# A nanobody against the acids and aromatics of a DUF7417 domain

A surface that mixes glutamates with aromatic and aliphatic side chains poses an awkward problem. Carboxylates are costly to bury without a partner, while greasy patches need a close fit that excludes water. This largely helical site, on a DUF7417 domain-containing protein from the DPANN group, presented both to a nanobody. Every structure and outcome here was computed, and none was measured in an assay.

The target: MKVRAMKFYKELNLYLATAYAEGFCEGESGTEEEQICAWQWLIDTGTCWQLQGFFGRTAQSLIEQEICGKAKKGFPRK

The starting nanobody: QVQLQESGGGLVQAGDSLRLSCAASGRTSSIKAMGWFRQAPGKEREFVAGIELRFGITHYADFVKGRFTISRDNVKNTVYLQMNSLKPEDTAVYYCAARRKGTPSPASEEYDYWGQGTQVTVSS

Numbering runs sequentially along each chain, without an antibody scheme. A script chose the changes, always in the binder, and each mutant was compared with the incumbent, the best design so far.

## CDR2 Phe55 and the CDR3 loop

The Phe55→Arg/Lys101→Leu mutant was predicted to bind far less strongly. Binder Phe55 had rested against target Ile36, Leu62 and Ile67, with Glu32 and Gln35 alongside, while binder Lys101 lay on target Glu22 and Phe24. The mutant could not be placed reliably. A charge plausibly suited that aliphatic patch poorly, though either change could have contributed.

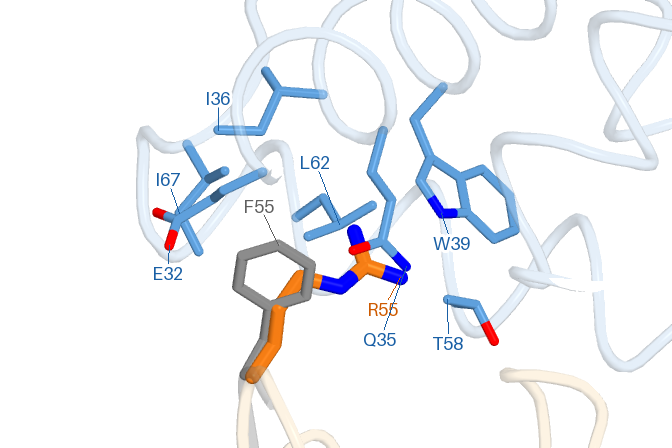
Phe55→Arg overlaid on the earlier pose near target Ile36, Leu62 and Ile67, with the old side chain gray, the new one orange and target residues blue. In every panel, a dashed line is a polar contact in that particular model; the discussion ignores those that don't recur across predictions.

Phe55→His/Pro104→Thr versus the incumbent: much weaker predicted binding. Again the pose was uncertain. Histidine kept a ring at binder position 55, but a smaller, more polar one. Replacing Pro104, which only grazed target Phe54 and Thr58, may also have loosened CDR3.

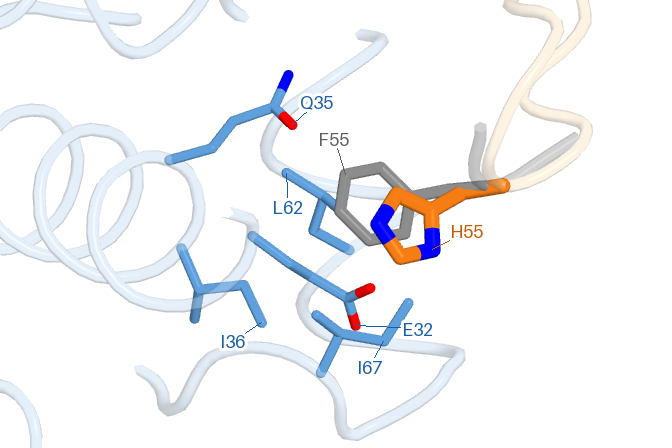
Phe55→His overlaid on the earlier pose near target Ile36, Leu62 and Ile67.

For Arg99→His/Lys101→Leu, the prediction was reduced binding. Leucine preserved the lysine's packing on target Glu22 and Phe24, but histidine, shorter and mostly neutral, lost the arginine's salt bridge to Glu22. Binder Thr103 also slipped off target Glu22 and Trp39, and new packing elsewhere apparently did not compensate.

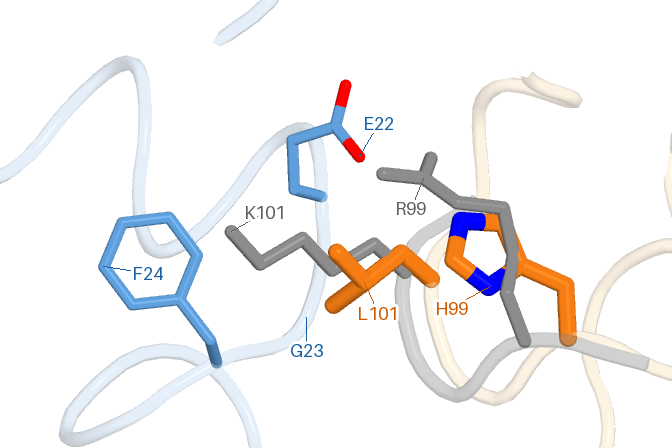
Arg99→His and Lys101→Leu beside target Glu22, Gly23 and Phe24.

The Ile57→Thr/Lys101→Ala/Thr103→Tyr mutant was expected to bind far more weakly, and no dependable pose emerged. Binder Ile57 had covered target Thr58, Ser61 and Leu62. Binder Thr103 had hydrogen-bonded to target Glu22 while nestling against Trp39, Phe54 and Thr58, a space tyrosine may have overfilled.

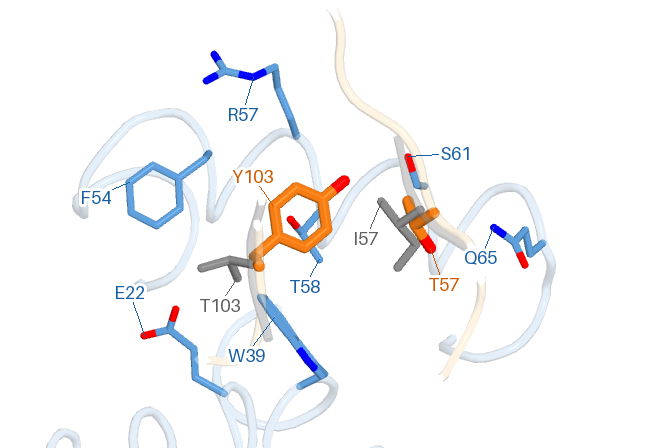
Thr103→Tyr and Ile57→Thr overlaid on the earlier pose near target Trp39, Phe54, Thr58 and Ser61.

Set against the incumbent, Lys32→Arg/Arg99→His was predicted to bind more weakly. In CDR1, the arginine gained a hydrogen bond to the backbone of target Glu28, which lysine had only brushed. Binder His99 again lost the bridge to target Glu22, making it the likelier culprit.

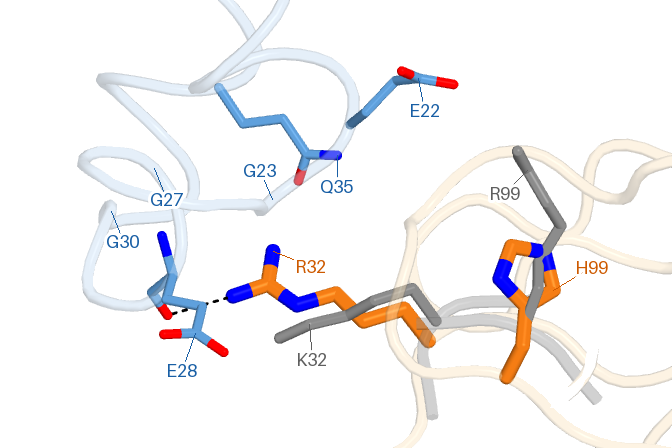
Lys32→Arg and Arg99→His near target Glu22, Gly23 and Glu28.

The computed call on Lys101→Phe/Ser105→Ile was a large loss of binding. Both changes added hydrophobic bulk, the first beside target Glu22 and Phe24, the second beside target Phe54. With no trustworthy pose, the cause stayed unclear.

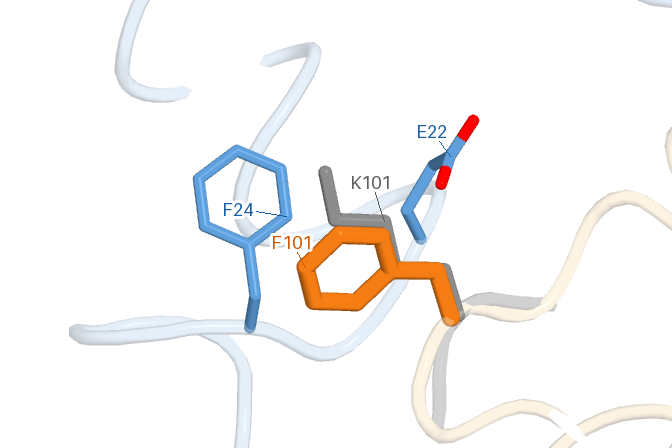
Lys101→Phe beside target Glu22 and Phe24.

## The target's aromatic cluster and its edges

The Thr103→Leu/Pro104→Ile mutant was predicted to bind more strongly, and became the incumbent. Leucine gave up threonine's hydrogen bond to target Glu22, but kept its packing and reached target Phe55 as well. Isoleucine settled onto target Phe54, which proline had hardly met. Better coverage of the aromatics seemingly outweighed the losses, which included binder Arg99's salt bridge.

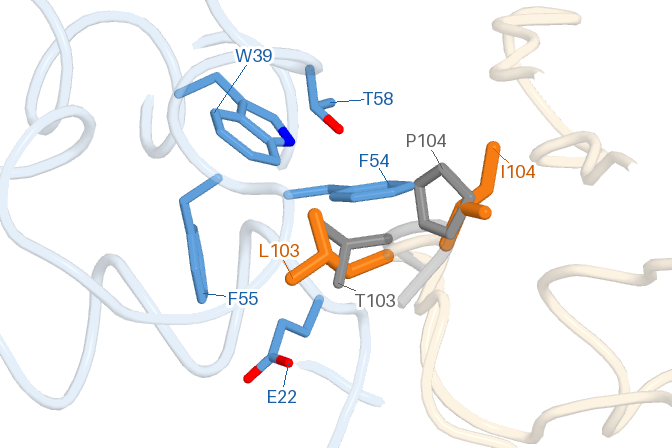
Thr103→Leu and Pro104→Ile against target Trp39, Phe54 and Phe55.

Arg54→Asn/Lys101→Leu, compared with this new incumbent, came out far weaker in predicted binding. Binder Arg54 had lain along target Glu32 and hydrogen-bonded to Gln35; asparagine scarcely reached either. Binder Leu101 held target Phe24 but let go of Glu22. Both changes also removed positive charge near acids, a plausible added cost.

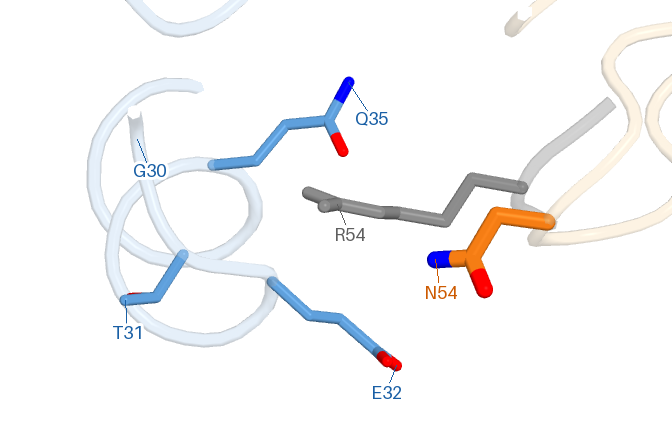
Arg54→Asn near target Glu32 and Gln35.

For Ile57→Asp/His59→Tyr/Gly102→Arg, the prediction was sharply reduced binding. No reliable pose was found, and each change carried a risk. Aspartate put charge where isoleucine had touched target Leu62, tyrosine replaced a histidine hydrogen-bonded to target Thr58, and arginine added bulk where glycine's backbone bonded to that of target Glu22.

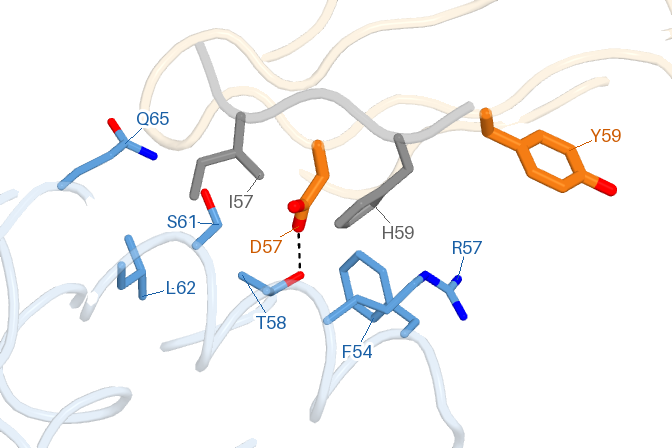
Ile57→Asp and His59→Tyr near target Arg57, Thr58 and Leu62.

The Ile57→Val/Leu103→Val mutant was expected to bind more tightly, and was carried forward. Binder Val57 touched target Thr58 and Ser61 instead of Ser61 and Leu62. Binder Val103 kept target Trp39, Phe54 and Phe55 while withdrawing from Glu22 and Thr58. The smaller side chains may have seated more comfortably, though contacts alone did not explain the gain.

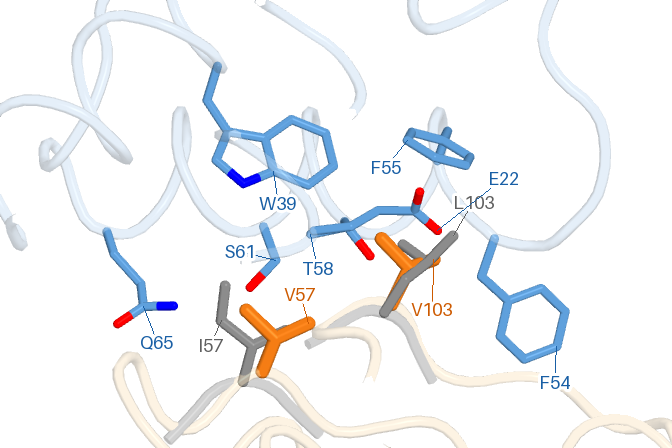
Leu103→Val and Ile57→Val near target Trp39, Phe54, Phe55, Thr58 and Ser61.

## The polar rim around target Gln35 and Glu22

Arg54→Thr/Arg99→Ile/Ile104→Val versus the incumbent: far weaker binding was expected. Threonine fell largely out of reach of target Glu32 and Gln35, and isoleucine lost the arginine's remaining light touch on Glu22. Binder Val104 still met target Phe54, but binder Arg100 came off target Phe24. The damage appeared to lie mostly around the rim.

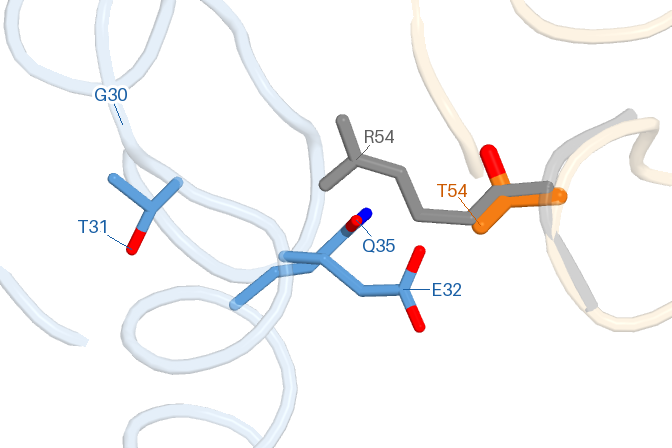
Arg54→Thr near target Glu32 and Gln35.

The call on Arg54→Asn/Arg100→Phe was a predicted drop in binding. This time asparagine kept the hydrogen bond to target Gln35, though not the packing on Glu32. Phenylalanine only skimmed target Phe24, where arginine had packed, so offering a ring to a ring produced no stack.

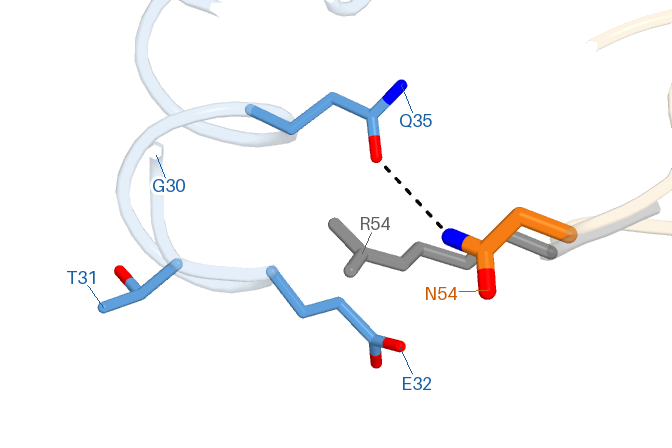
Arg54→Asn beside target Glu32 and Gln35.

The Phe55→Asp/Gly102→Phe/Ile104→Leu mutant was computed to bind much less strongly, and its placement was uncertain. Aspartate would have brought a carboxylate to a greasy patch bordered by target Glu32. Phenylalanine may also have crowded binder position 102, while leucine was a milder swap at the contact with target Phe54.

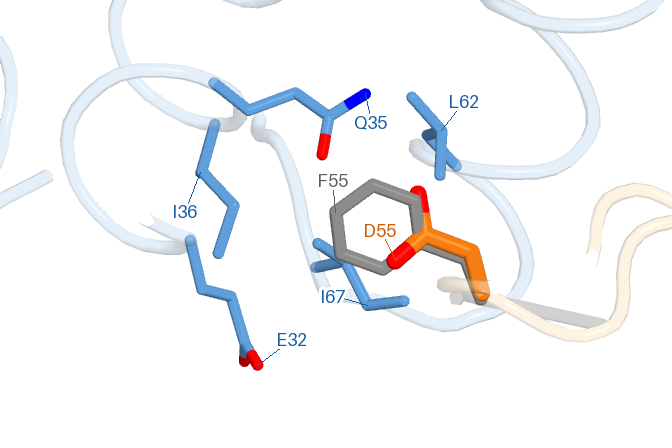
Phe55→Asp overlaid on the earlier pose near target Glu32, Ile36, Leu62 and Ile67.

Against the incumbent, Lys32→Tyr/Arg54→Lys/Arg99→Ser was modelled as a far weaker binder. Lysine reproduced Arg54's contacts with target Glu32 and Gln35. Tyrosine, however, loosened the contact with target Gly23, and serine had no stable partner. These small losses hardly explained so large a drop, but reduced positive charge facing an acidic loop might have contributed.

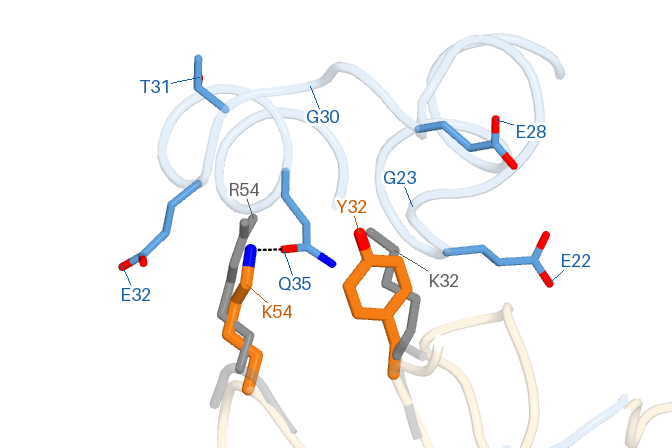
Arg54→Lys and Lys32→Tyr near target Gly23, Glu28, Glu32 and Gln35.

For Gly102→Asn/Val103→Phe, the prediction was a steep fall in binding. Asparagine kept the backbone bond to target Glu22 and added hydrogen bonds to target Gln35 and the backbone of Ala21 and Glu22. Yet phenylalanine lost valine's contact with target Trp39, and binder Arg100 left target Phe24. The extra bonds seemingly could not pay for disturbed packing.

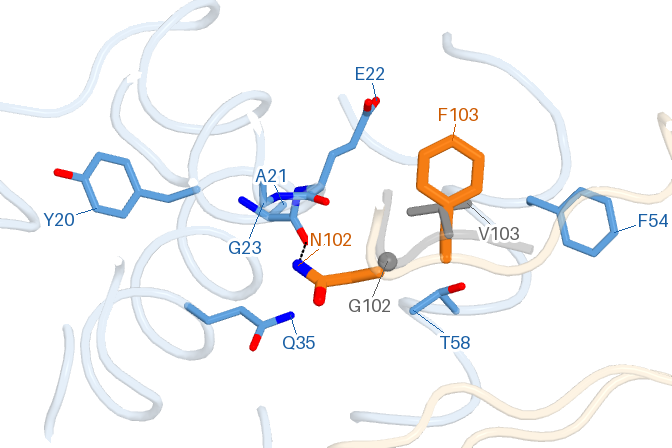
Val103→Phe and Gly102→Asn near target Ala21, Glu22, Gln35 and Phe54.

## CDR2 along the target's helices

The Phe55→Tyr/His59→Glu mutant was predicted to bind less strongly. Tyrosine made hydrogen bonds to target Gln35 and, through the backbone, Gln65, but left Glu32 and Ile36. Glutamate kept histidine's packing and formed a salt bridge with target Arg57. Such polar gains carry a desolvation cost, and may not have offset uncovering Ile36.

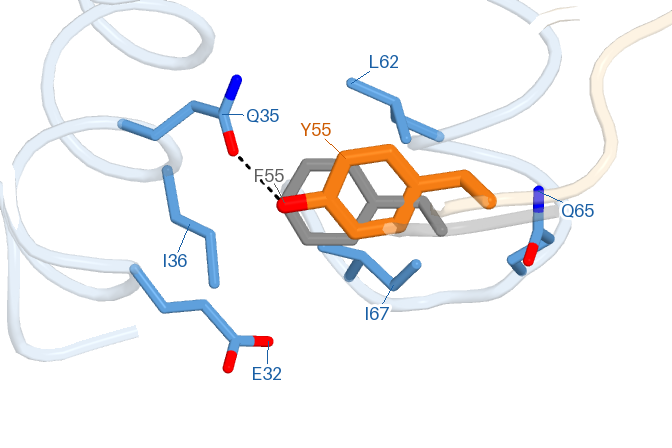
Phe55→Tyr among target Gln35, Ile36, Leu62, Gln65 and Ile67.

Arg54→Pro/Pro106→Ala/Ala107→Arg versus the incumbent: tighter predicted binding, so it took over. Proline packed on target Gln35, giving up arginine's hydrogen bond and its contact with Glu32. Binder Ala106 stayed on target Phe54, and position 107 still had no steady contact. Elsewhere, binder Glu52 gained a hydrogen bond to target Thr58, and binder Lys32 one to the backbone of target Gly23. Proline may have stiffened CDR2 favorably, or Arg107 may have replaced the lost charge.

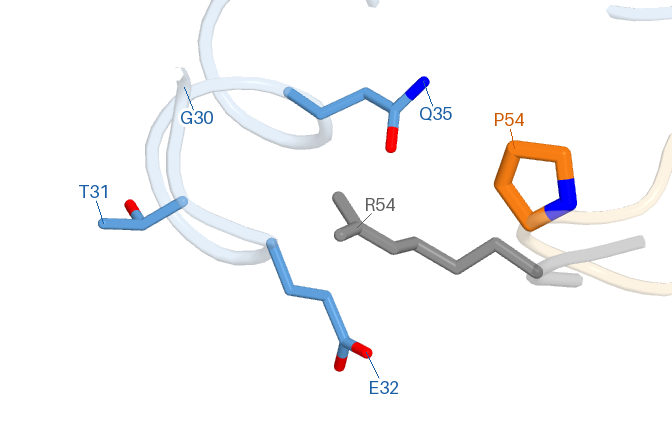
Arg54→Pro beside target Glu32 and Gln35.

The computed verdict on Pro54→Thr/Phe55→Leu/Arg100→Leu was greatly reduced binding. Threonine added contact with target Glu32, and binder Leu100 still met target Phe24, but Leu55 fell short of target Ile67. Binder Glu52 and Lys32 also switched hydrogen-bond partners, suggesting that the loops had shifted.

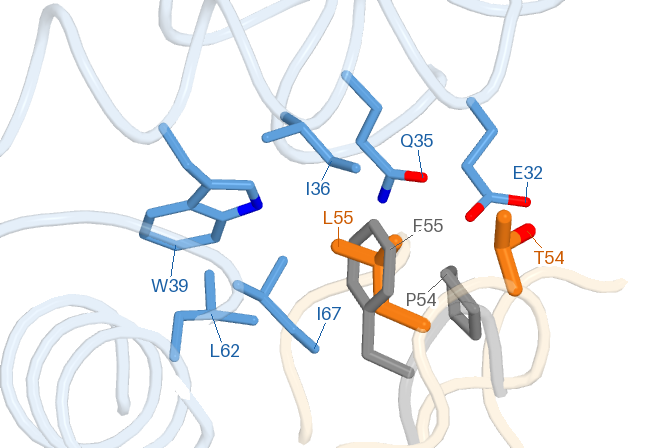
Phe55→Leu and Pro54→Thr near target Gln35, Ile36, Leu62 and Ile67.

## The whole interface

The best design carried Arg54→Pro/Ile57→Val/Thr103→Val/Pro104→Ile/Pro106→Ala/Ala107→Arg. It was predicted to bind far more strongly than the start, with a confidently modelled interface that again included binder Arg99's salt bridge to target Glu22.

Its sequence: QVQLQESGGGLVQAGDSLRLSCAASGRTSSIKAMGWFRQAPGKEREFVAGIELPFGVTHYADFVKGRFTISRDNVKNTVYLQMNSLKPEDTAVYYCAARRKGVISARSEEYDYWGQGTQVTVSS

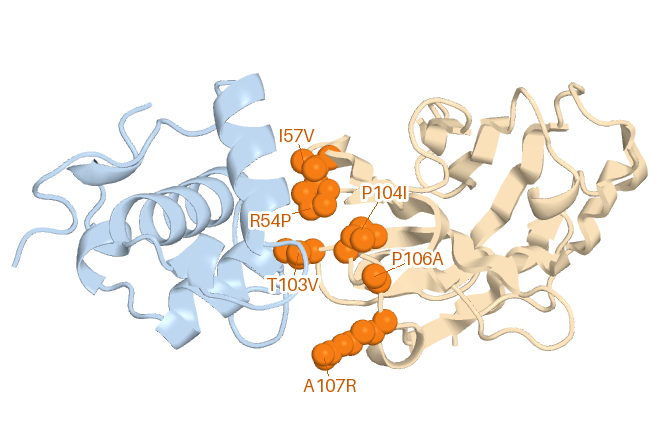
The final complex, with the target pale blue, the binder pale orange and side chains that differ from the start as orange spheres.

Since no change was tested alone, the lessons are inferences. The predictions favored two hydrophobic anchors: binder Phe55 spanning target Ile36, Leu62 and Ile67, and a compact aliphatic residue at binder position 103 against target Trp39, Phe54 and Phe55, supported by Ile104. In CDR2, they favored Pro54 beside target Gln35, with Val57 and His59 around target Thr58. Facing the target's acidic loop, they favored basic side chains at binder positions 32 and 99 to 101, and Gly102 for its backbone bond to target Glu22.

They disfavored mutants with polar or smaller replacements for binder Phe55, aromatics at position 103, any side chain at 102, or less positive charge facing the acidic loop. Added hydrogen bonds were not enough when packing on the target's hydrophobic patches was lost.